# Substitutions at the interface of a minibinder with an actinomycete antitoxin

Target, an antitoxin from Actinomycetes: MTSMSASEARASLYPLIEQVNDDAVAIHITSRKGNAVLISEDEYNSLRETLYLMRSPANAARLAQGIAQLESGDVMEIDMERLAKELE

Starting minibinder, 78 residues: SLKKVLLSAYQIVQNMPEELLITFTSIVMKEFIRAIRGMGPEYKALGKAFKKGVKKAKKSKDPRKEIKKMFKVLIKAV

Structure prediction before any mutation:
Amino acid sequence: MTSMSASEARASLYPLIEQVNDDAVAIHITSRKGNAVLISEDEYNSLRETLYLMRSPANAARLAQGIAQLESGDVMEIDMERLAKELE
Amino acid sequence: SLKKVLLSAYQIVQNMPEELLITFTSIVMKEFIRAIRGMGPEYKALGKAFKKGVKKAKKSKDPRKEIKKMFKVLIKAV
Repeated sequence: MTSMSASEARASLYPLIEQVNDDAVAIHITSRKGNAVLISEDEYNSLRETLYLMRSPANAARLAQGIAQLESGDVMEIDMERLAKELE
Repeated sequence: SLKKVLLSAYQIVQNMPEELLITFTSIVMKEFIRAIRGMGPEYKALGKAFKKGVKKAKKSKDPRKEIKKMFKVLIKAV
């Protein structure tokens, strides 16, 4: 995660807002008063929505399964052929 | 590869419960945007198209249809 001082963040605020929106990243901001994280409003809303959904153990389990399938790249070759037919 | 990731996500969303569709697709979108960072204007345009598709799906009365259509467009473009 990109990190900078509060003084640096203040100097570059507009480009930082563009960056968090365009790149879907978080900016770590340090100061003597404490640290902060800059994220887009869309990212904040997504986090809130995800936390709400996680109140259901069934939803949490199903979402975790989908994420694991995506990260492993565990898509059978036969499934890819079926998907190719659908895209025709 | 980007195309393989998009194809995998397309398959997963077809069986994803409706209440999780937007959340899962948004996760895929953010990973895609992060992966294409610095790859040039054609990839940046794909990231913007992905964001637009998710926003449209959030407003749709048939989010699954919109998400499937969005993935088809993205897969053909990659």

The site centres on a helical stretch of the target from Leu53 to Leu70, where Arg62 lies among several hydrophobic side chains. Binder helices 1 and 2 and their connecting loop cover this stretch. On one side, helix 2 extends to an acidic patch formed by target Asp22, Asp23 and Glu43. On the other, helices 1 and 4 meet target Met80, Leu83 and Leu87.

All structures and binding effects are computed, not measured. Each mutant is made from, and compared with, the best design so far, called the parent. Substitutions are always in the binder.

## The central stretch and its flanks

With valine in place of Met16 and alanine in place of Arg37, the predicted association with the target deteriorates sharply. In the parent, these loop residues rest against separate regions: Met16 against target Arg62, and Arg37 against target Asp23 and Val25. The mutant cannot be placed reliably on the target. Shorter side chains may give up both contacts, but their effects cannot be separated.

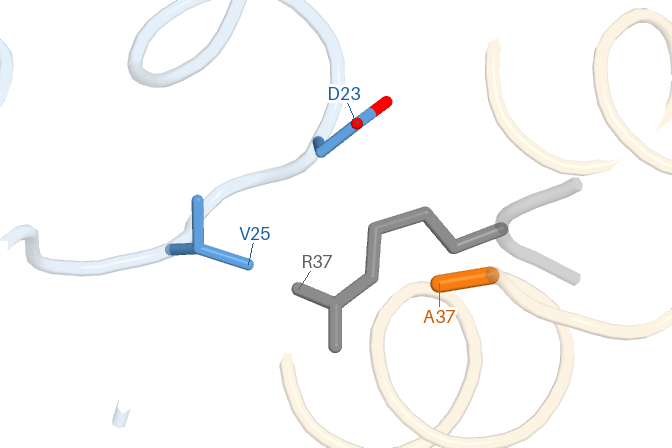
Alanine in place of Arg37 near target Asp23 and Val25, with the old side chain gray, the new one orange and target residues blue. Dashes in these pictures mark polar contacts in a single prediction; the text goes by what most predictions agree on, which may be fewer bonds.

Histidine in place of Met16, with valine in place of Phe24, leaves the modelled hold on the target much looser. Binder Phe24 normally lies over target Leu63 and Gly66, and no dependable binding geometry emerges for the mutant. Glycine leaves room on a helix surface that a ring can cover and valine may not, although the change beside target Arg62 could matter as much.

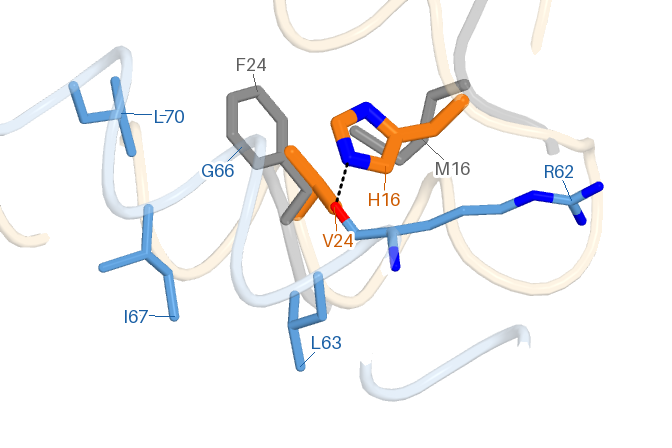
Valine in place of Phe24 and histidine in place of Met16, with target Arg62, Leu63 and Gly66.

Predicted binding by the mutant with tyrosine in place of Ile12 trails far behind the parent's. The helix 1 isoleucine sits against target Gln69 and Leu70. Tyrosine instead meets target Gln65, Gly66 and Gln69 and hydrogen bonds to the backbone of target Arg62 and Gly66, while binder Met16 loses its contact with that arginine. The new hydrogen bonds apparently do not repay the lost nonpolar packing.

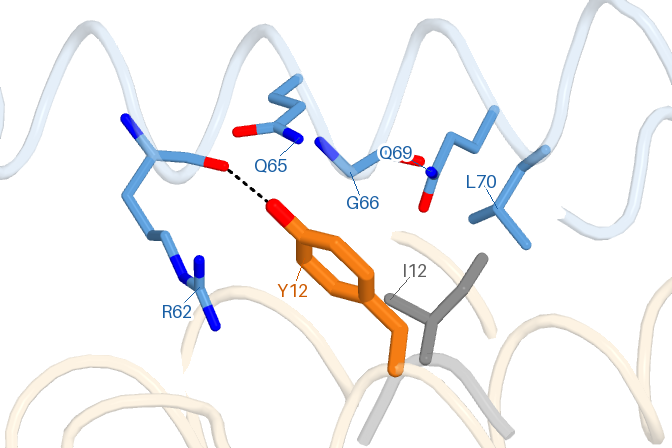
Tyrosine in place of Ile12, with target Arg62, Gln65, Gly66, Gln69 and Leu70.

With lysine in place of Met16 and alanine in place of Lys51, the binder is expected to bind far worse. Its position becomes too uncertain to assign contacts. The new lysine would bring a positive charge beside target Arg62, and alanine cannot reproduce the hydrogen bond from Lys51, on helix 3, to the backbone of target Asn21. Either could contribute.

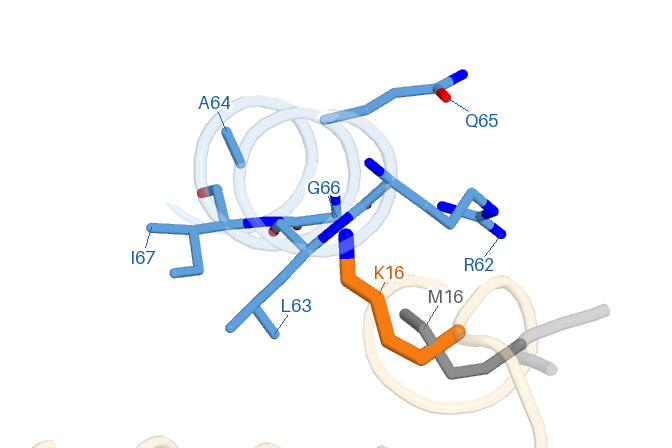
Lysine in place of Met16, superimposed on the parent's pose, with target Arg62 through Ile67.

## Helix 1 and the target's C-terminal region

Relative to the parent, asparagine in place of Gln11 with aspartate in place of Lys61 keeps predicted affinity near baseline. Binder Gln11 contacts target Val75, Asp79 and Leu83 and hydrogen bonds to the aspartate. The shorter asparagine retains only the valine and leucine contacts, which suggests that the hydrogen bond is dispensable. Binder position 61, in a loop, has no persistent target contact with either side chain.

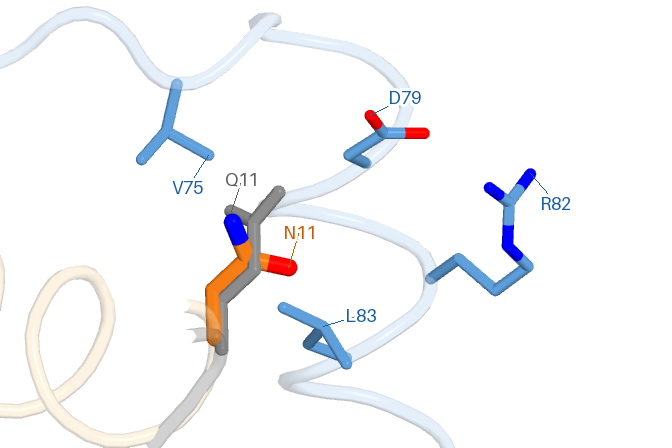
Asparagine in place of Gln11, with target Val75, Asp79 and Leu83.

With asparagine in place of Gln11 and alanine in place of Ile12, the computed association deteriorates greatly. Asn11 now has no stable partner, and Ala12 only grazes target Arg62, Gly66 and Gln69, without reaching target Leu70. Because the previous mutant tolerates Asn11, loss of the isoleucine's hydrophobic bulk is the likelier cause.

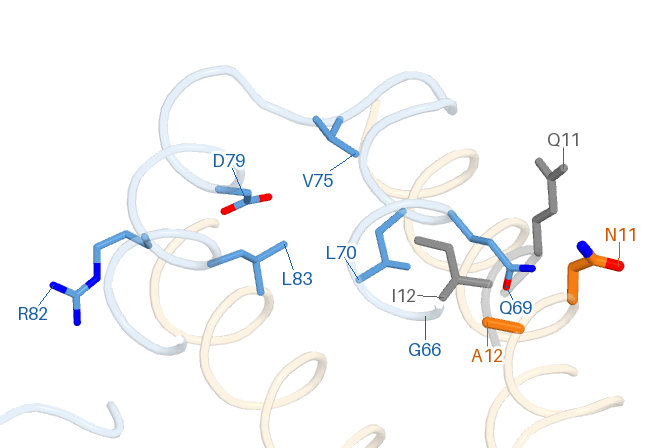
Asparagine in place of Gln11 and alanine in place of Ile12, with target Gln69, Leu70, Val75 and Asp79.

Asparagine in place of Gln11, on its own, leaves the predicted hold about as it was. The hydrogen bond to target Asp79 disappears, and only faint contact with target Val75 and Leu83 remains. This points to Ala12 as the source of the preceding loss. The starting design remains the parent.

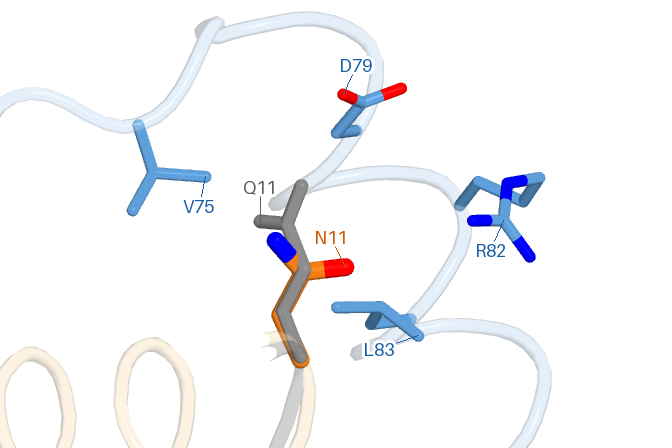
Asparagine in place of Gln11, beside target Val75, Asp79, Arg82 and Leu83.

## Helices 1 and 2, from the acidic patch to the centre

Modelled binding by the mutant with leucine in place of Val5 and arginine in place of Ser26 surpasses the parent's. On helix 1, Leu5 settles against target Leu70, which valine scarcely reaches. On helix 2, Ser26 has no lasting contact, whereas Arg26 forms a salt bridge with target Glu43 and hydrogen bonds to target Ser46 and the backbone of target Asp42. Binder Lys30 gives up its own bond to that serine. A long cationic side chain suits this acidic patch, though neither substitution is tested alone. Both are carried forward.

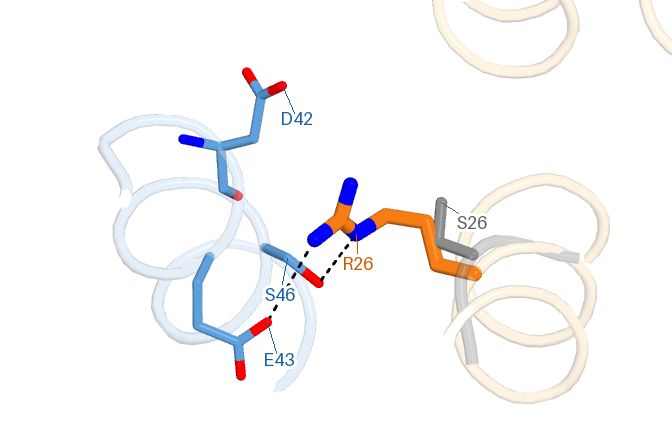
Arginine in place of Ser26, with target Asp42, Glu43 and Ser46.

With phenylalanine in place of both Leu20 and Ile33, the binder is predicted to bind far worse. In the parent's helix 2, Leu20 fits among target Leu53, Asn59 and Arg62, and Ile33 touches target Asp23. The mutant yields no trustworthy complex. A ring may crowd the first site or sit poorly against the charged second one.

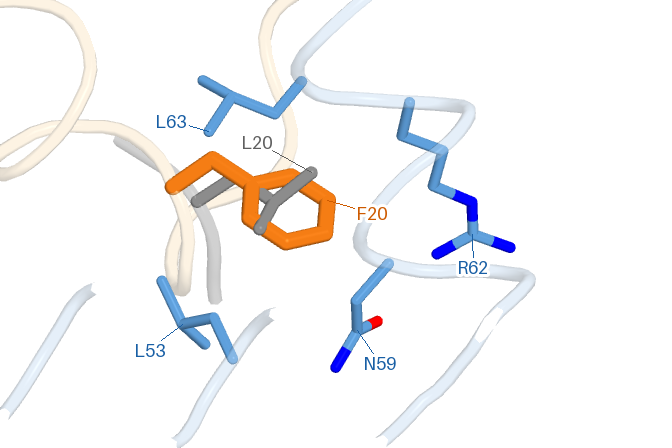
Phenylalanine in place of Leu20, with target Leu53, Asn59, Arg62 and Leu63.

Against the parent, asparagine in place of Ser8 with phenylalanine in place of Pro17 raises predicted affinity. On helix 1, Asn8 exchanges the serine's marginal contacts for packing against target Val75. In the loop, Phe17 lies against target Arg62, as proline does. Nearby, binder Glu19 gains a hydrogen bond to target Asn59 and binder Leu20 reaches target Leu63, although binder Leu5 leaves target Leu70. An aromatic ring can pair favorably with arginine, but the gain cannot be assigned to either substitution. Both enter the parent.

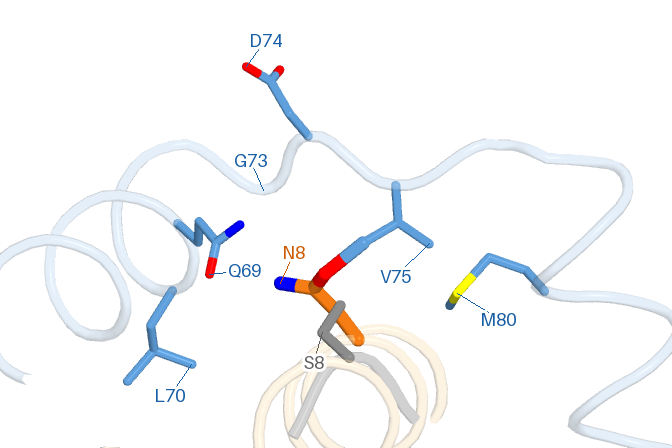
Asparagine in place of Ser8, with target Gln69, Leu70, Val75 and Met80.

With methionine in place of Asn8 and glutamine in place of Leu20, the modelled association deteriorates severely. No reliable arrangement of the two chains is found. Glutamine would put a polar amide where leucine meets target Leu53 and Leu63, a plausible penalty, although replacing the asparagine beside target Val75 may also count.

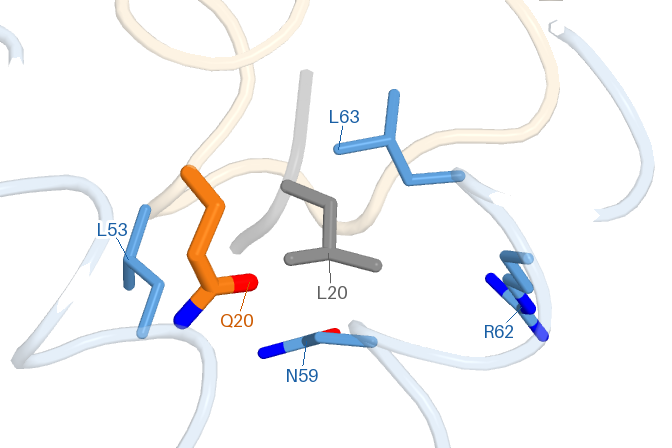
Glutamine in place of Leu20, with target Leu53, Asn59, Arg62 and Leu63.

Glutamine in place of Met29 leaves the predicted hold looser. Neither side chain at this helix 2 position engages the target consistently, so direct contacts do not explain the result. Elsewhere, some contacts form while binder Glu19 loses its hydrogen bond to target Asn59 and binder Phe24 parts from target Ile67. The methionine may help to position the binder's helices.

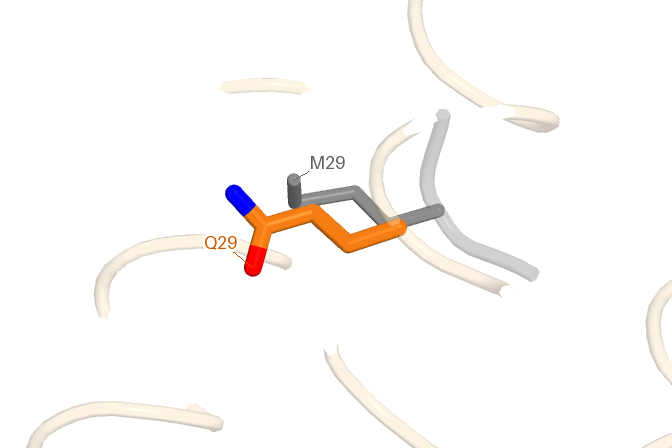
Glutamine in place of Met29, with no target residue near enough to be drawn.

Computed binding by the mutant with tryptophan in place of Ile12 and histidine in place of Phe17 falls far short of the parent's. Like tyrosine before it, Trp12 contacts target Gln65, Gly66 and Gln69 but misses target Leu70. His17 only brushes target Arg62, which also loses its contacts with binder Asn15 and Met16. The resemblance to the tyrosine mutant suggests that large rings fit position 12 poorly, though histidine may add to the loss.

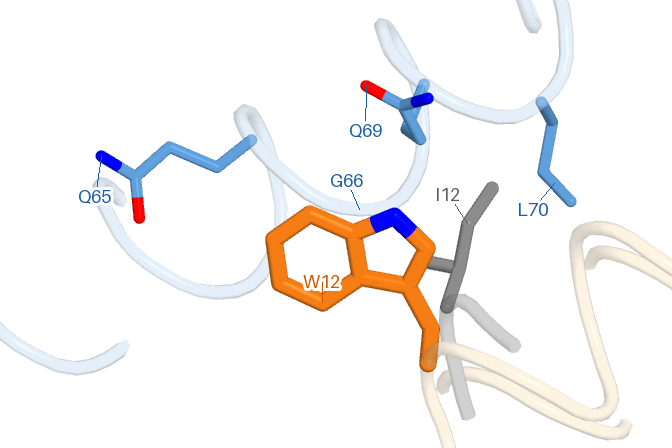
Tryptophan in place of Ile12, with target Gln65, Gly66, Gln69 and Leu70.

With valine in place of Thr23, the binder is expected to bind better. The helix 2 threonine contacts target Thr50 and Leu53, and valine keeps these while adding target Glu49 and Leu63. The exchange replaces a hydroxyl with a methyl group at nearly constant shape, so the gain probably reflects a better match to the leucine surface. Val23 is carried forward.

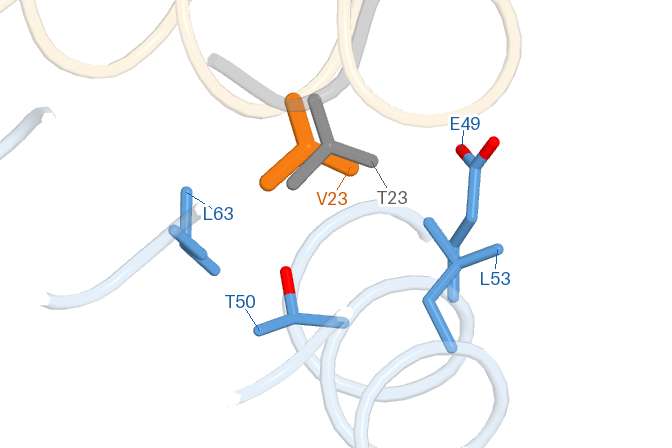
Valine in place of Thr23, with target Glu49, Thr50, Leu53 and Leu63.

Compared with this parent, valine in place of Ile27 keeps computed affinity at about baseline. One helical turn beyond binder Val23, the isoleucine rests on target Ile67, whereas the smaller valine merely skims target Ile67 and Leu70. The position seems to tolerate a little trimming, but the substitution is not retained.

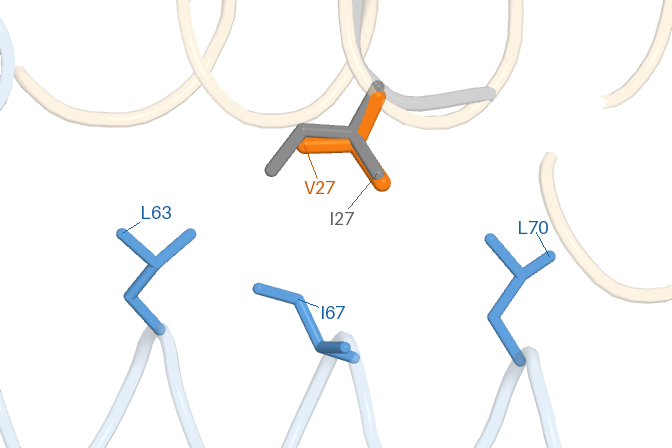
Valine in place of Ile27, with target Leu63, Ile67 and Leu70.

## Around target Arg62 and the ends of the site

With tyrosine in place of Glu19 and phenylalanine in place of Lys72, the predicted association deteriorates steeply. Tyr19 hydrogen bonds to target Asn59 but lacks the glutamate's contact with target Leu53. On helix 4, Phe72 keeps target Leu87 and trades a hydrogen bond to the backbone of target Glu88 for packing against target Met80, Leu83 and Ala84. Meanwhile, binder Asn15 and Met16 disengage from target Arg62. Added hydrophobic contact at the edge apparently cannot offset a disturbed centre.

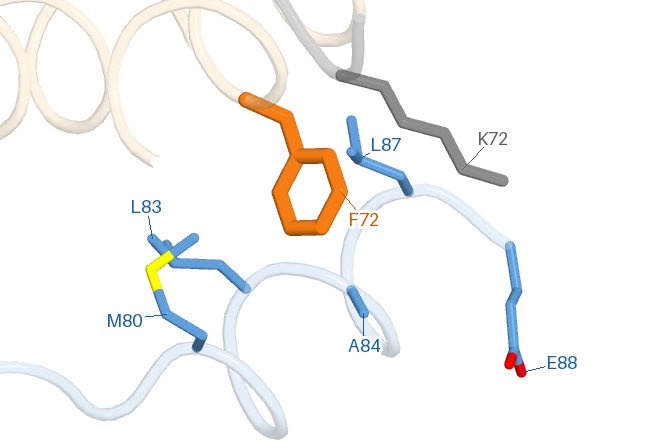
Phenylalanine in place of Lys72, with target Met80, Leu83, Ala84, Leu87 and Glu88.

Threonine in place of Asn15, with asparagine in place of Arg37, leaves the modelled hold essentially unchanged. At the end of helix 1, Asn15 makes a backbone hydrogen bond with target Arg62, and threonine also hydrogen bonds to that residue. Binder Arg37 barely reaches target Asp23 and Val25 in this parent, so there is probably little to lose when Asn37 makes no regular contact. Neither substitution is kept.

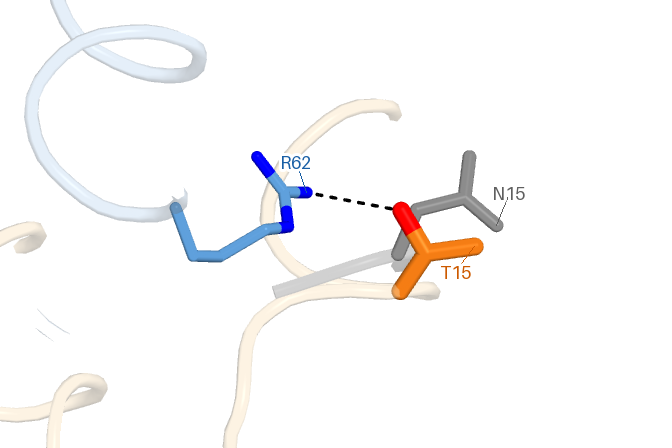
Threonine in place of Asn15, with target Arg62.

Predicted binding by the mutant with glutamate in place of Met16 and histidine in place of Ile33 lags far behind the parent's. Glu16 stays against target Arg62 and adds a salt bridge, while His33 keeps target Asp23 and adds target Ala24, so the local contacts do not account for the decline. Binder Tyr10, Phe17 and Val23 lose contact with target Leu87, Ala58 and Glu49, respectively, which may indicate a wider shift in fit.

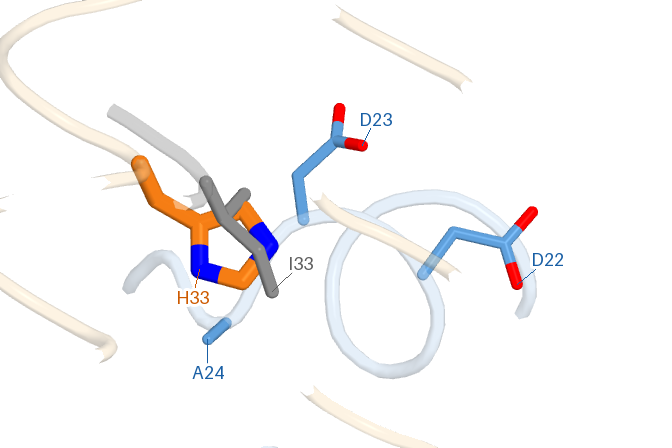
Histidine in place of Ile33, with target Asp22, Asp23 and Ala24.

With phenylalanine in place of Met16, the binder is expected to bind much worse. The ring reaches beyond target Arg62 to target Leu63 and Gly66. However, binder Phe17 loses target Ala58 and Arg62, and binder Leu20 loses target Leu63. The rigid ring seems to displace neighbours that the flexible methionine accommodates.

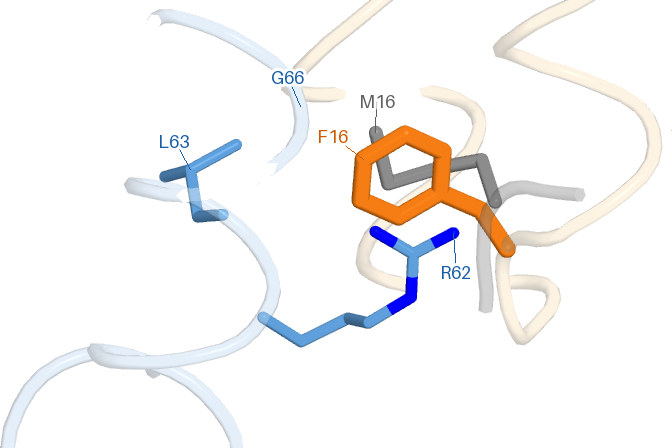
Phenylalanine in place of Met16, with target Arg62, Leu63 and Gly66.

## The interface as a whole

Best design overall: SLKKLLLNAYQIVQNMFEELLIVFTRIVMKEFIRAIRGMGPEYKALGKAFKKGVKKAKKSKDPRKEIKKMFKVLIKAV

This design carries the substituted residues Leu5, Asn8, Phe17, Val23 and Arg26. It is predicted to bind far better than the starting design, and its interface is modelled with confidence.

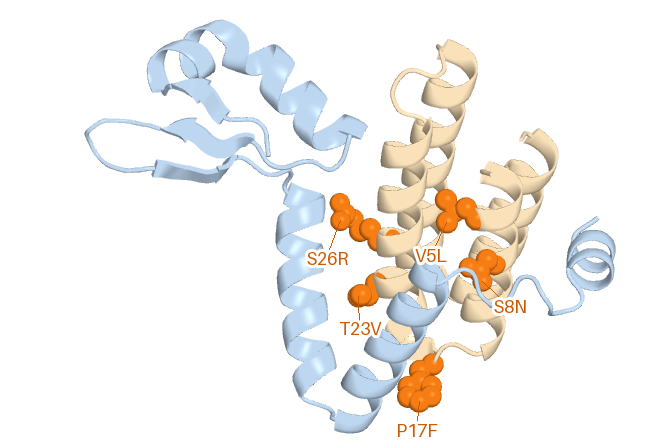
The final complex, with the target pale blue, the binder pale orange and side chains that differ from the start as orange spheres.

The predictions favor a closely fitted, largely nonpolar surface over target Leu53, Arg62, Leu63, Gly66 and Leu70. The clearest preferences in the binder are for a branched aliphatic isoleucine at position 12, a flexible methionine at 16 and valine over threonine at 23. Paired substitutions also support binder Leu20, aromatic Phe17 and Phe24, and a cationic Arg26 facing target Asp42 and Glu43. Binder Met29 appears worth keeping despite its lack of direct contact, while positions 11, 15, 27 and 37 allow some variation.

The predictions disfavor large rings or alanine at binder position 12 and every design that replaces Met16. Less certainly, they disfavor a bulky or polar residue at position 20. Above all, they favor additions that preserve the packing around target Arg62, since a new hydrogen bond, salt bridge or hydrophobic contact does not by itself improve predicted binding.